The target was the HTH-type transcriptional regulator GlnR from Actinomycetes, or possibly one domain of it.

Target sequence: MRPLDPARGVYGISVAADLVGMSVQRLRWYESQELLDPERTAGGTRRYSEDDLYRLRRIDELLEAGLNLAGIAMVLHLQDENQDLHHQLRQQEREDRESTDENGRKRG

Starting nanobody sequence: QVQLQESGGGLVQAGGSLRLSCAASGRTSSLYYVGWFRQAPGKEREFVTAIRVSSGTTNYADSVKGRFTISRDNAKNTAYLQMNSLKPEDTAVYYCAGIVGPLPSRPEFYSYWGQGTQVTVSS

The two are predicted to dock like this:
Amino acid sequence: MRPLDPARGVYGISVAADLVGMSVQRLRWYESQELLDPERTAGGTRRYSEDDLYRLRRIDELLEAGLNLAGIAMVLHLQDENQDLHHQLRQQEREDRESTDENGRKRG
Amino acid sequence: QVQLQESGGGLVQAGGSLRLSCAASGRTSSLYYVGWFRQAPGKEREFVTAIRVSSGTTNYADSVKGRFTISRDNAKNTAYLQMNSLKPEDTAVYYCAGIVGPLPSRPEFYSYWGQGTQVTVSS
Repeated sequence: MRPLDPARGVYGISVAADLVGMSVQRLRWYESQELLDPERTAGGTRRYSEDDLYRLRRIDELLEAGLNLAGIAMVLHLQDENQDLHHQLRQQEREDRESTDENGRKRG
Repeated sequence: QVQLQESGGGLVQAGGSLRLSCAASGRTSSLYYVGWFRQAPGKEREFVTAIRVSSGTTNYADSVKGRFTISRDNAKNTAYLQMNSLKPEDTAVYYCAGIVGPLPSRPEFYSYWGQGTQVTVSS
């Protein structure tokens, strides 16, 4: 089993809808509200990624929590920023360890 | 973590063309879109265009459709904005920007910004 790029669009709209338990119309509505932006093929066909499916489920969770669409957009934006900051922190920690290992090898 | 640097701005007569470049460096794999915004004196920053890094899908503001084209050279991590049929109302500081989420039109959601390049279109 090969690992999948979670950002790569692989699912057609009907399959994506089934996987998240939503109607095709609901997926299109979320896209029209700029809450979701699936990839498209050269012919214009939507392809949903694993990241898109996760985002769809998050939108439903936030609606159930009582947020309106403007609030959902804001929460998703903050979530994206938070994830980016966590990636930056993990990258800095790796670079710090690699620098220590490199310095130790040079004098060891 | 991502640094963006614009180039290619300048003075051009109405009807002319310019090509802007936006070189990206750092952790560029985190970007969903690279986009261009512009700000004229006394106006708010407005969306011009964006390109999705993974697929090359493009979005354009209505005011520039048919005249402006965004493209990206993956090997150079550089986005280009080809501006044709320029009008005096296109005069603005043009900013390259990068976003880590999938909503390309709202400037308040972009995490990374270049310093801007002036485009001036004379009568």

All structures here were computed, and each change in binding reflects how a prediction rated that variant's interface, not a measurement.

The first candidate changed the nanobody's Arg27 to Thr in CDR1 and Leu103 to Pro in CDR3 (numbering runs sequentially along each chain), and it ranked higher than the starting design. Arg27 had formed a salt bridge with the target's Asp84 and rested against His87. Threonine gave up the bridge but lay against His87, Gln88 and Gln91, with a backbone hydrogen bond to Gln88. Proline kept leucine's contact with the target's Glu34 and lost the one with Leu35. Neither mutation could be credited alone, and both passed into the new parent.

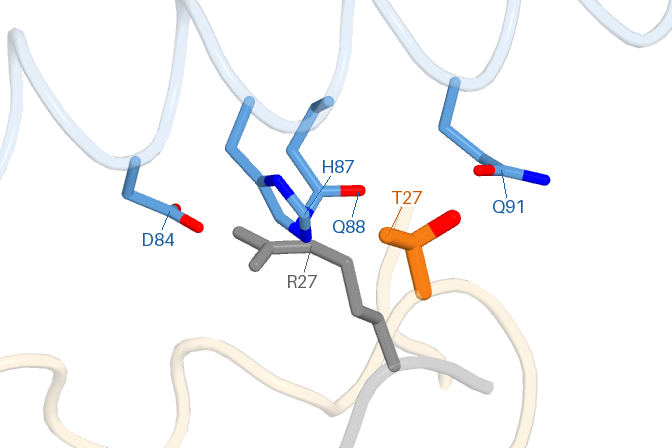
Arg27 to Thr, with the old side chain in gray, the new one in orange and the target's Asp84, His87, Gln88 and Gln91 in blue. Only one of the repeated predictions is pictured each time, with dashes for its possible hydrogen bonds; the description keeps to bonds found in a majority of the models.

Mutating Ser111 to Asn in CDR3 gave a candidate expected to be a weaker binder. Both side chains hydrogen-bonded to the target's Glu81, but elsewhere Thr27 lost its hold on His87 and its backbone bond to Gln88, and the nanobody's Tyr112 no longer leaned on Asp84. The longer amide may have kept its bond only by shifting the nanobody along the target helix. Serine was retained.

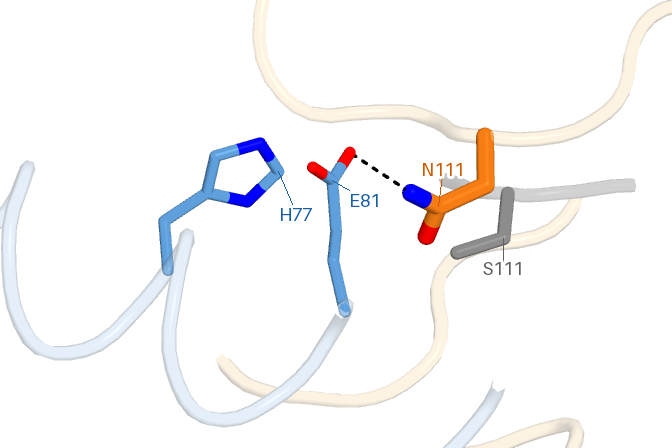
Ser111 to Asn, beside the target's His77 and Glu81.

With Tyr32 to Asn in CDR1, the candidate ranked lower and was dropped. In this parent the tyrosine only grazed the target's Asp37 and Asp52, and asparagine grazed Asp37 alone. Tyr112 gained a hydrogen bond to Gln88, while Thr27 slipped off His87. These small shifts did not clearly explain the decline.

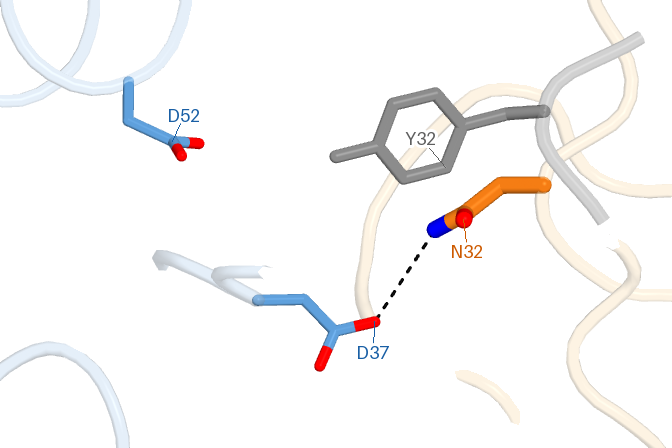
Tyr32 to Asn, near the target's Asp37 and Asp52.

Pro104 to Arg, in CDR3, was expected to make a stronger binder. Proline had scarcely reached the target's Asp37, whereas arginine formed a salt bridge with it and a backbone hydrogen bond to Glu34. A positive side chain plausibly suited this acidic loop, and replacing proline also freed a backbone amide to donate a hydrogen bond. Nearby, the nanobody's Pro102 settled against Leu35, although Pro103 drew away from Glu34. This candidate became the parent.

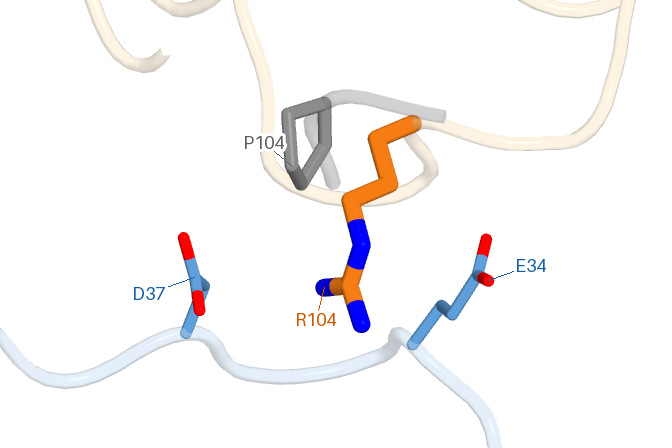
Pro104 to Arg, with the target's Glu34 and Asp37.

After Phe109 to Ala in CDR3, the candidate ranked far lower and was discarded. The phenyl ring had lain against Ala73 and His77 on a target helix, a surface that a methyl group could hardly cover. The variant could not be placed reliably on the target, which suggested that the ring was an anchor.

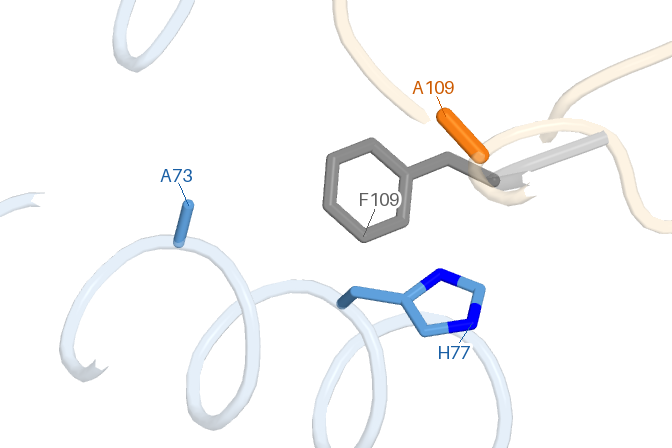
Phe109 to Ala, overlaid on the parent's pose, with the target's Ala73 and His77.

Val100 to Ile, also in CDR3, produced an expected weaker binder. Isoleucine touched the same target residues as valine, Asp80, Glu81 and Asp84, but Thr27 lost both its hydrogen bonding and its packing with Gln88. In a snug site, even a slightly larger side chain might have propped the nanobody away from the helix. Valine stayed.

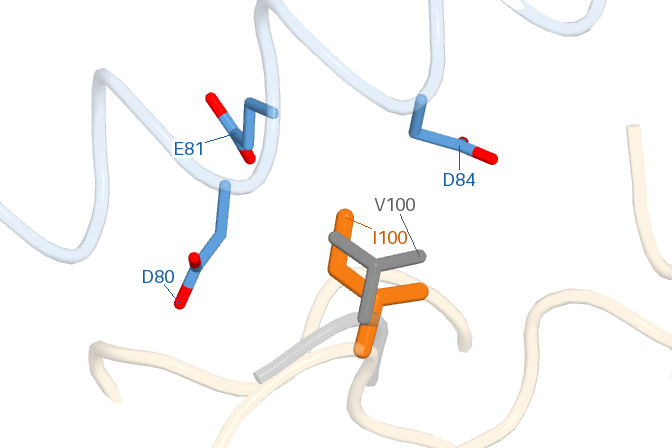
Val100 to Ile, against the target's Asp80, Glu81 and Asp84.

The next candidate carried Phe109 to Leu and ranked below the parent, which was kept. Leucine still met the target's His77 but no longer reached Ala73. Farther off, the nanobody's Arg52 and Ser55 lost their polar links to Glu39, and Arg104 lost its salt bridge with Asp37. Since leucine cost less than alanine had, hydrophobic bulk seemed to do part of the job, with the broad aromatic ring fitting best.

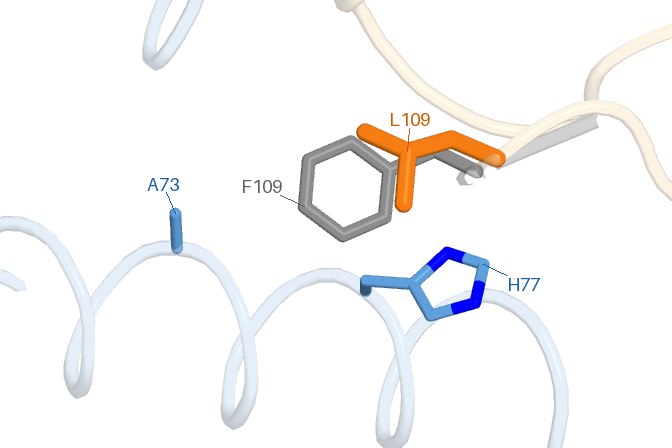
Phe109 to Leu, with the target's Ala73 and His77.

Changing Ser105 to Thr in CDR3 left the ranking essentially unchanged. Serine had hydrogen-bonded to the target's Glu34 through both backbone and side chain. Threonine, with its hydroxyl at the same reach, did likewise and added some packing against Glu34. The extra methyl brought no evident benefit, and the parent kept serine.

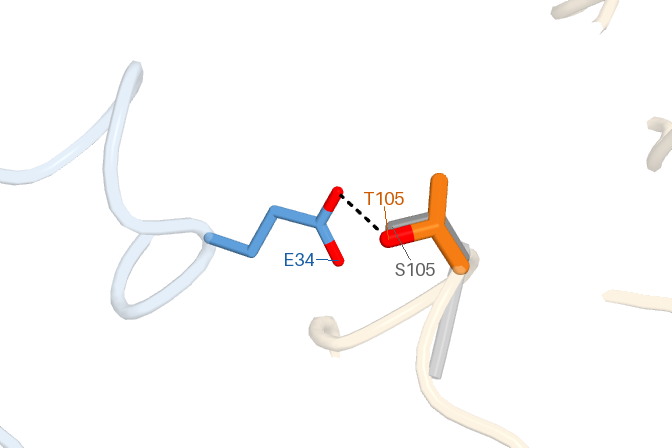
Ser105 to Thr, beside the target's Glu34.

Tyr32 to Asp gave a candidate expected to be a much weaker binder, and it was set aside. In the current parent, Tyr32 rested on the target's Asp37 and hydrogen-bonded to its backbone. With aspartate, no dependable binding pose emerged. Both replacements tried here removed the ring, and the steeper fall with aspartate may have come from putting a negative charge beside Asp37, though the two were made in different parents.

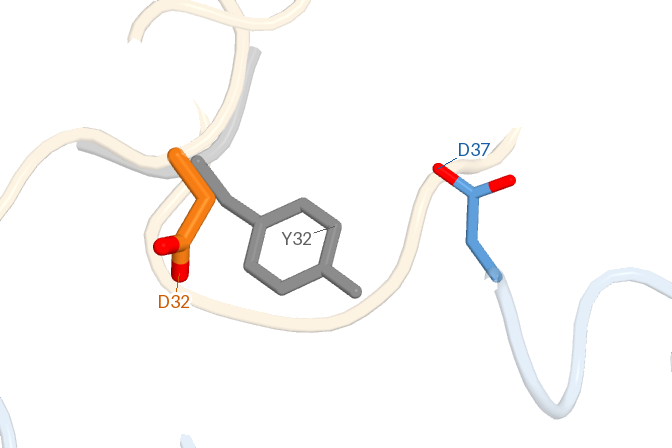
Tyr32 to Asp, overlaid on the parent's pose, with the target's Asp37.

When Ser55 to Tyr was introduced in CDR2, the candidate ranked far lower. Serine had made a hydrogen bond to the target's Glu39, and the tyrosine variant had no trustworthy pose from which to read new contacts. The large ring may have crowded the interface or distorted CDR2. It was not carried forward.

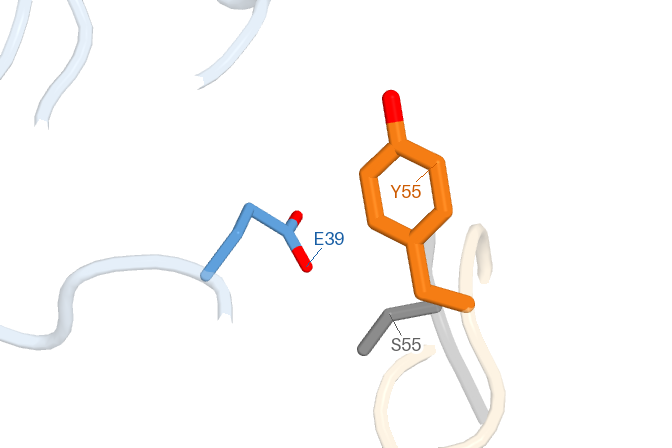
Ser55 to Tyr, overlaid on the parent's pose, with the target's Glu39.

A weaker binder was expected from Ser105 to Asn. Asparagine only brushed the target's Glu34, giving up the hydrogen bonds that serine had made. The neighboring Arg104 also lost its backbone bond to Glu34, and the nanobody's Gln1 and Ser55 lost bonds to Gln88 and Glu39, respectively. Set beside the threonine result, this pointed to a need for a hydroxyl close to the backbone, beyond mere polarity. The parent stood.

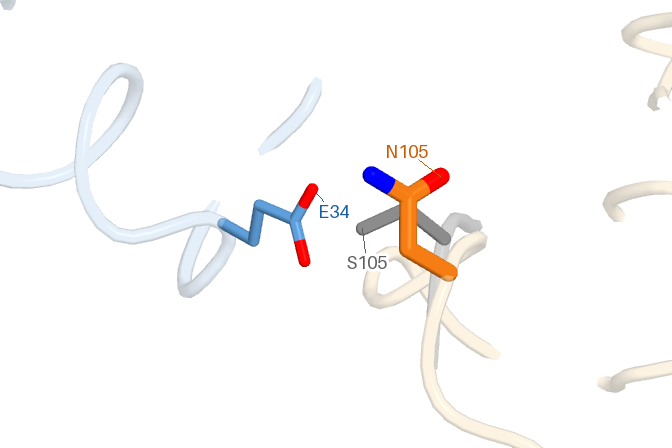
Ser105 to Asn, near the target's Glu34.

The candidate with Val100 to His ranked lower and was not kept. Histidine touched only Asp84 of the acidic patch that valine had covered, and Thr27 again came away from Gln88. A polar ring thus offered no advantage among these carboxylates. As isoleucine had caused the same distant loss, size appeared to be the limit.

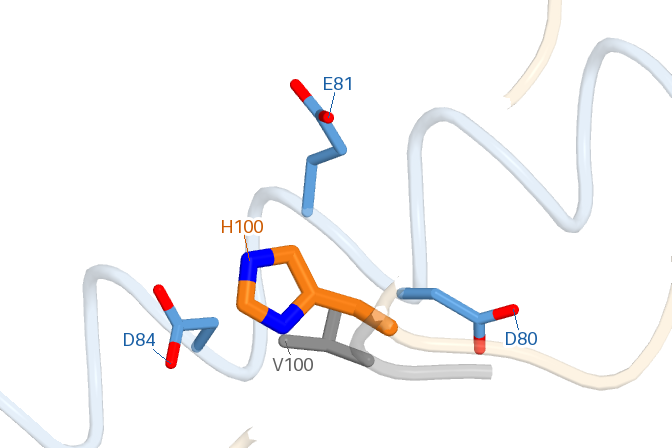
Val100 to His, with the target's Asp80, Glu81 and Asp84.

Pro103 to Ala in CDR3 ranked higher and supplied the next parent. Both residues made only glancing contact with the target's Glu34, while Thr27 lost a hydrogen bond to Gln88 and Ser55 lost its bond to Glu39. The contacts therefore did not account for the gain. One possibility was that removing a rigid proline let the loop adopt its bound shape more easily.

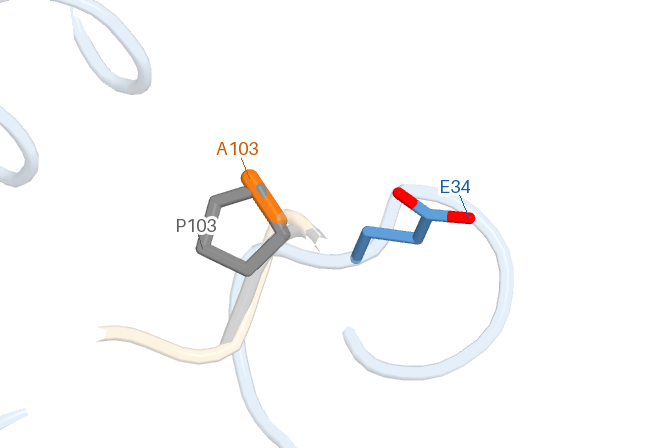
Pro103 to Ala, near the target's Glu34.

Ser54 to Arg, in CDR2, was expected to bind about as well as the parent. Serine had hardly touched the target's Glu39, whereas arginine formed salt bridges with Asp5 and Glu39 and lay against Ala7 and Glu39. At the rim of an interface, such bridges may do little more than repay the cost of displacing water and ordering a long side chain. Serine remained.

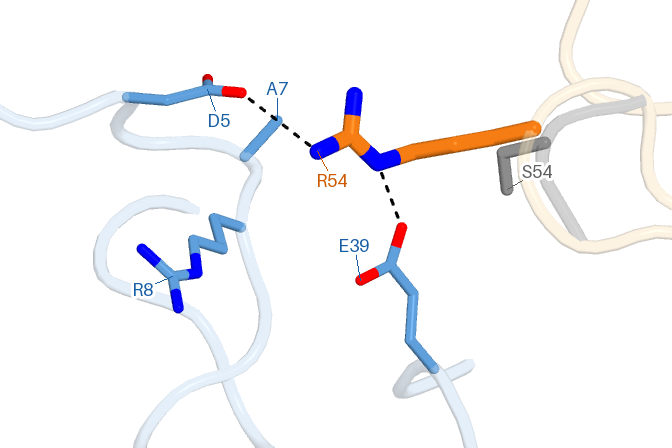
Ser54 to Arg, with the target's Asp5, Ala7, Arg8 and Glu39.

Combining Ser29 to Asp in CDR1 with Ser54 to Arg gave a candidate that ranked level with the parent. Aspartate preserved serine's hydrogen bond to the target's His87 and added packing against it, while Arg54 again bridged to Asp5 and Glu39 and touched Ala7. Because the arginine alone had been neutral, the aspartate appeared to matter little as well. Neither mutation was adopted.

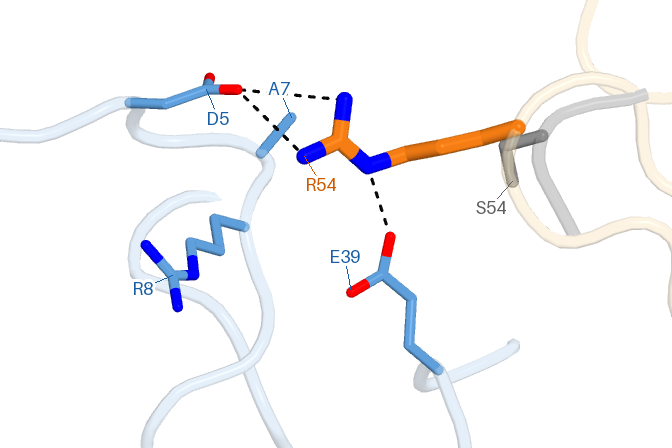
Ser54 to Arg in the double mutant, with the target's Asp5, Ala7, Arg8 and Glu39.

Arg52 to Ser in CDR2, together with Arg106 to Asn in CDR3, was expected to give a far weaker binder, and the pair was rejected. The nanobody's Arg52 had held the target's Asp37 by a salt bridge and a hydrogen bond to its backbone, while Arg106 had only skimmed Glu34. The variant found no convincing pose. Losing Arg52 was the likelier cause, but it was not tested alone, and both mutations removed positive charge facing an acidic loop.

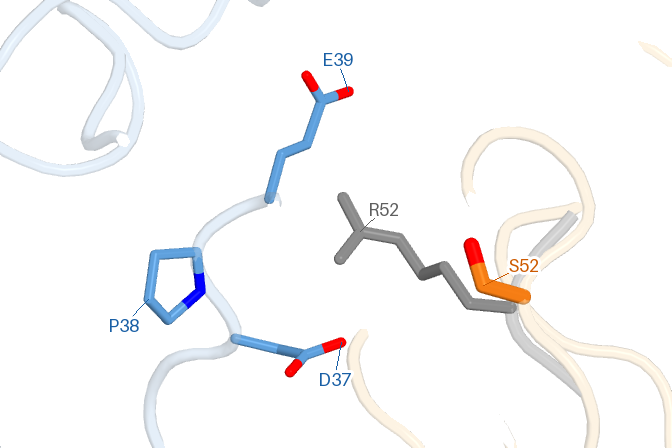
Arg52 to Ser, overlaid on the parent's pose, with the target's Asp37, Pro38 and Glu39.

Tyr33 to Lys in CDR1 ranked far below the parent. Tyrosine had both hydrogen-bonded to the target's Asp37 and rested against it. Lysine made a salt bridge instead, but the nanobody's Pro102 lost its packing on Leu35 and Leu36, and modest gains at Thr27 and Arg52 did not compensate. The ring may have supported CDR3 against the target loop in a way that a flexible, charged chain could not. Tyrosine was retained.

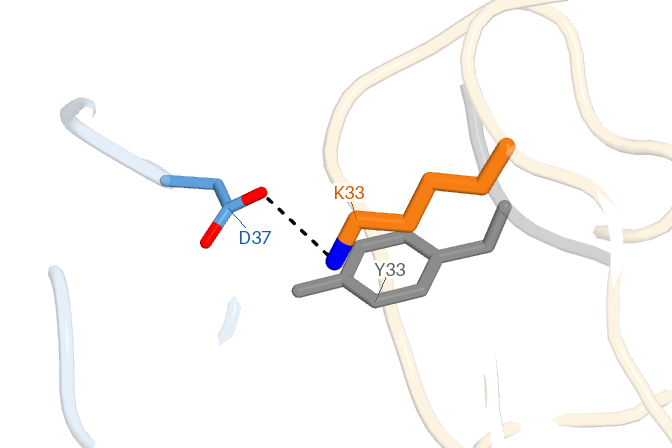
Tyr33 to Lys, beside the target's Asp37.

Ser55 to Gly made no appreciable difference to the ranking. In this parent serine had no persistent contact with the target, nor did glycine, although the nanobody's Arg52 gained packing against Glu39. The hydroxyl thus seemed dispensable, which favored bulk as the explanation for the earlier tyrosine result. The parent was unchanged.

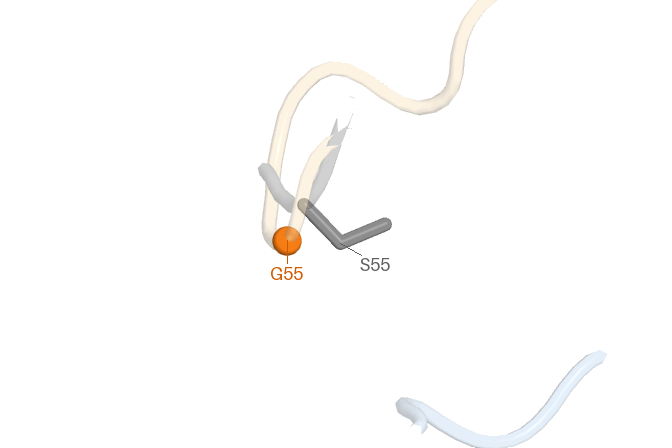
Ser55 to Gly, with no target residue close enough to be shown.

The best design overall was the one produced by Pro103 to Ala. It differed from the start by Arg27 to Thr, Leu103 to Ala and Pro104 to Arg, ranked far higher, and had a confidently predicted interface.

Final nanobody sequence: QVQLQESGGGLVQAGGSLRLSCAASGTTSSLYYVGWFRQAPGKEREFVTAIRVSSGTTNYADSVKGRFTISRDNAKNTAYLQMNSLKPEDTAVYYCAGIVGPARSRPEFYSYWGQGTQVTVSS

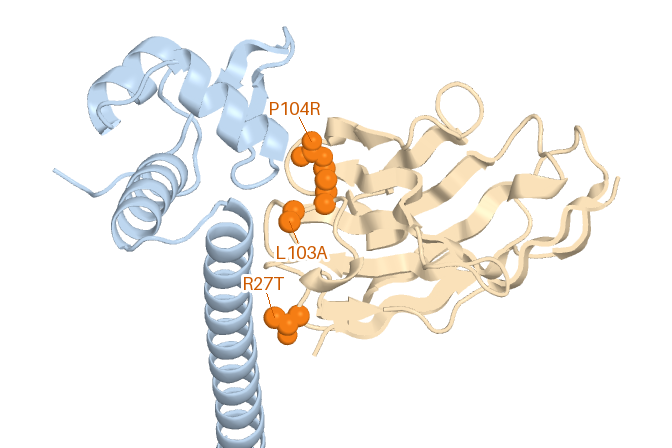
The final complex, with the target in pale blue, the nanobody in pale orange and the side chains that differ from the start as orange spheres.

The predictions favored a binder that gripped two parts of GlnR. On the acidic loop from Glu34 to Pro38, they favored the nanobody's Tyr32, Tyr33 and probably Arg52 around Asp37, with Pro102 lying against the loop and a short hydroxyl side chain, serine or threonine, at 105 for Glu34. Alanine at 103 and arginine at 104 were each preferred to proline. In the final model Arg104 held Glu34 by a backbone bond and packing, without its earlier bridge to Asp37, so its benefit may not have been charge alone.

On the helical surface from Ala73 to Gln91, the predictions favored an aromatic ring at 109 against Ala73, Met74 and His77, a compact valine at 100, and serine at 111 for Glu81. Thr27 near Gln88 and Tyr112 at Asp84 also lined this surface, though neither was varied alone. The changes to avoid were removing the rings at 32, 33 or 109, placing an acid beside Asp37, stripping the arginines at 52 and 106 together, enlarging 55, 100 or 111, and swapping the hydroxyl at 105 for an amide. New salt bridges at 33 or 54 brought no predicted gain, suggesting that charge could not stand in for a good fit.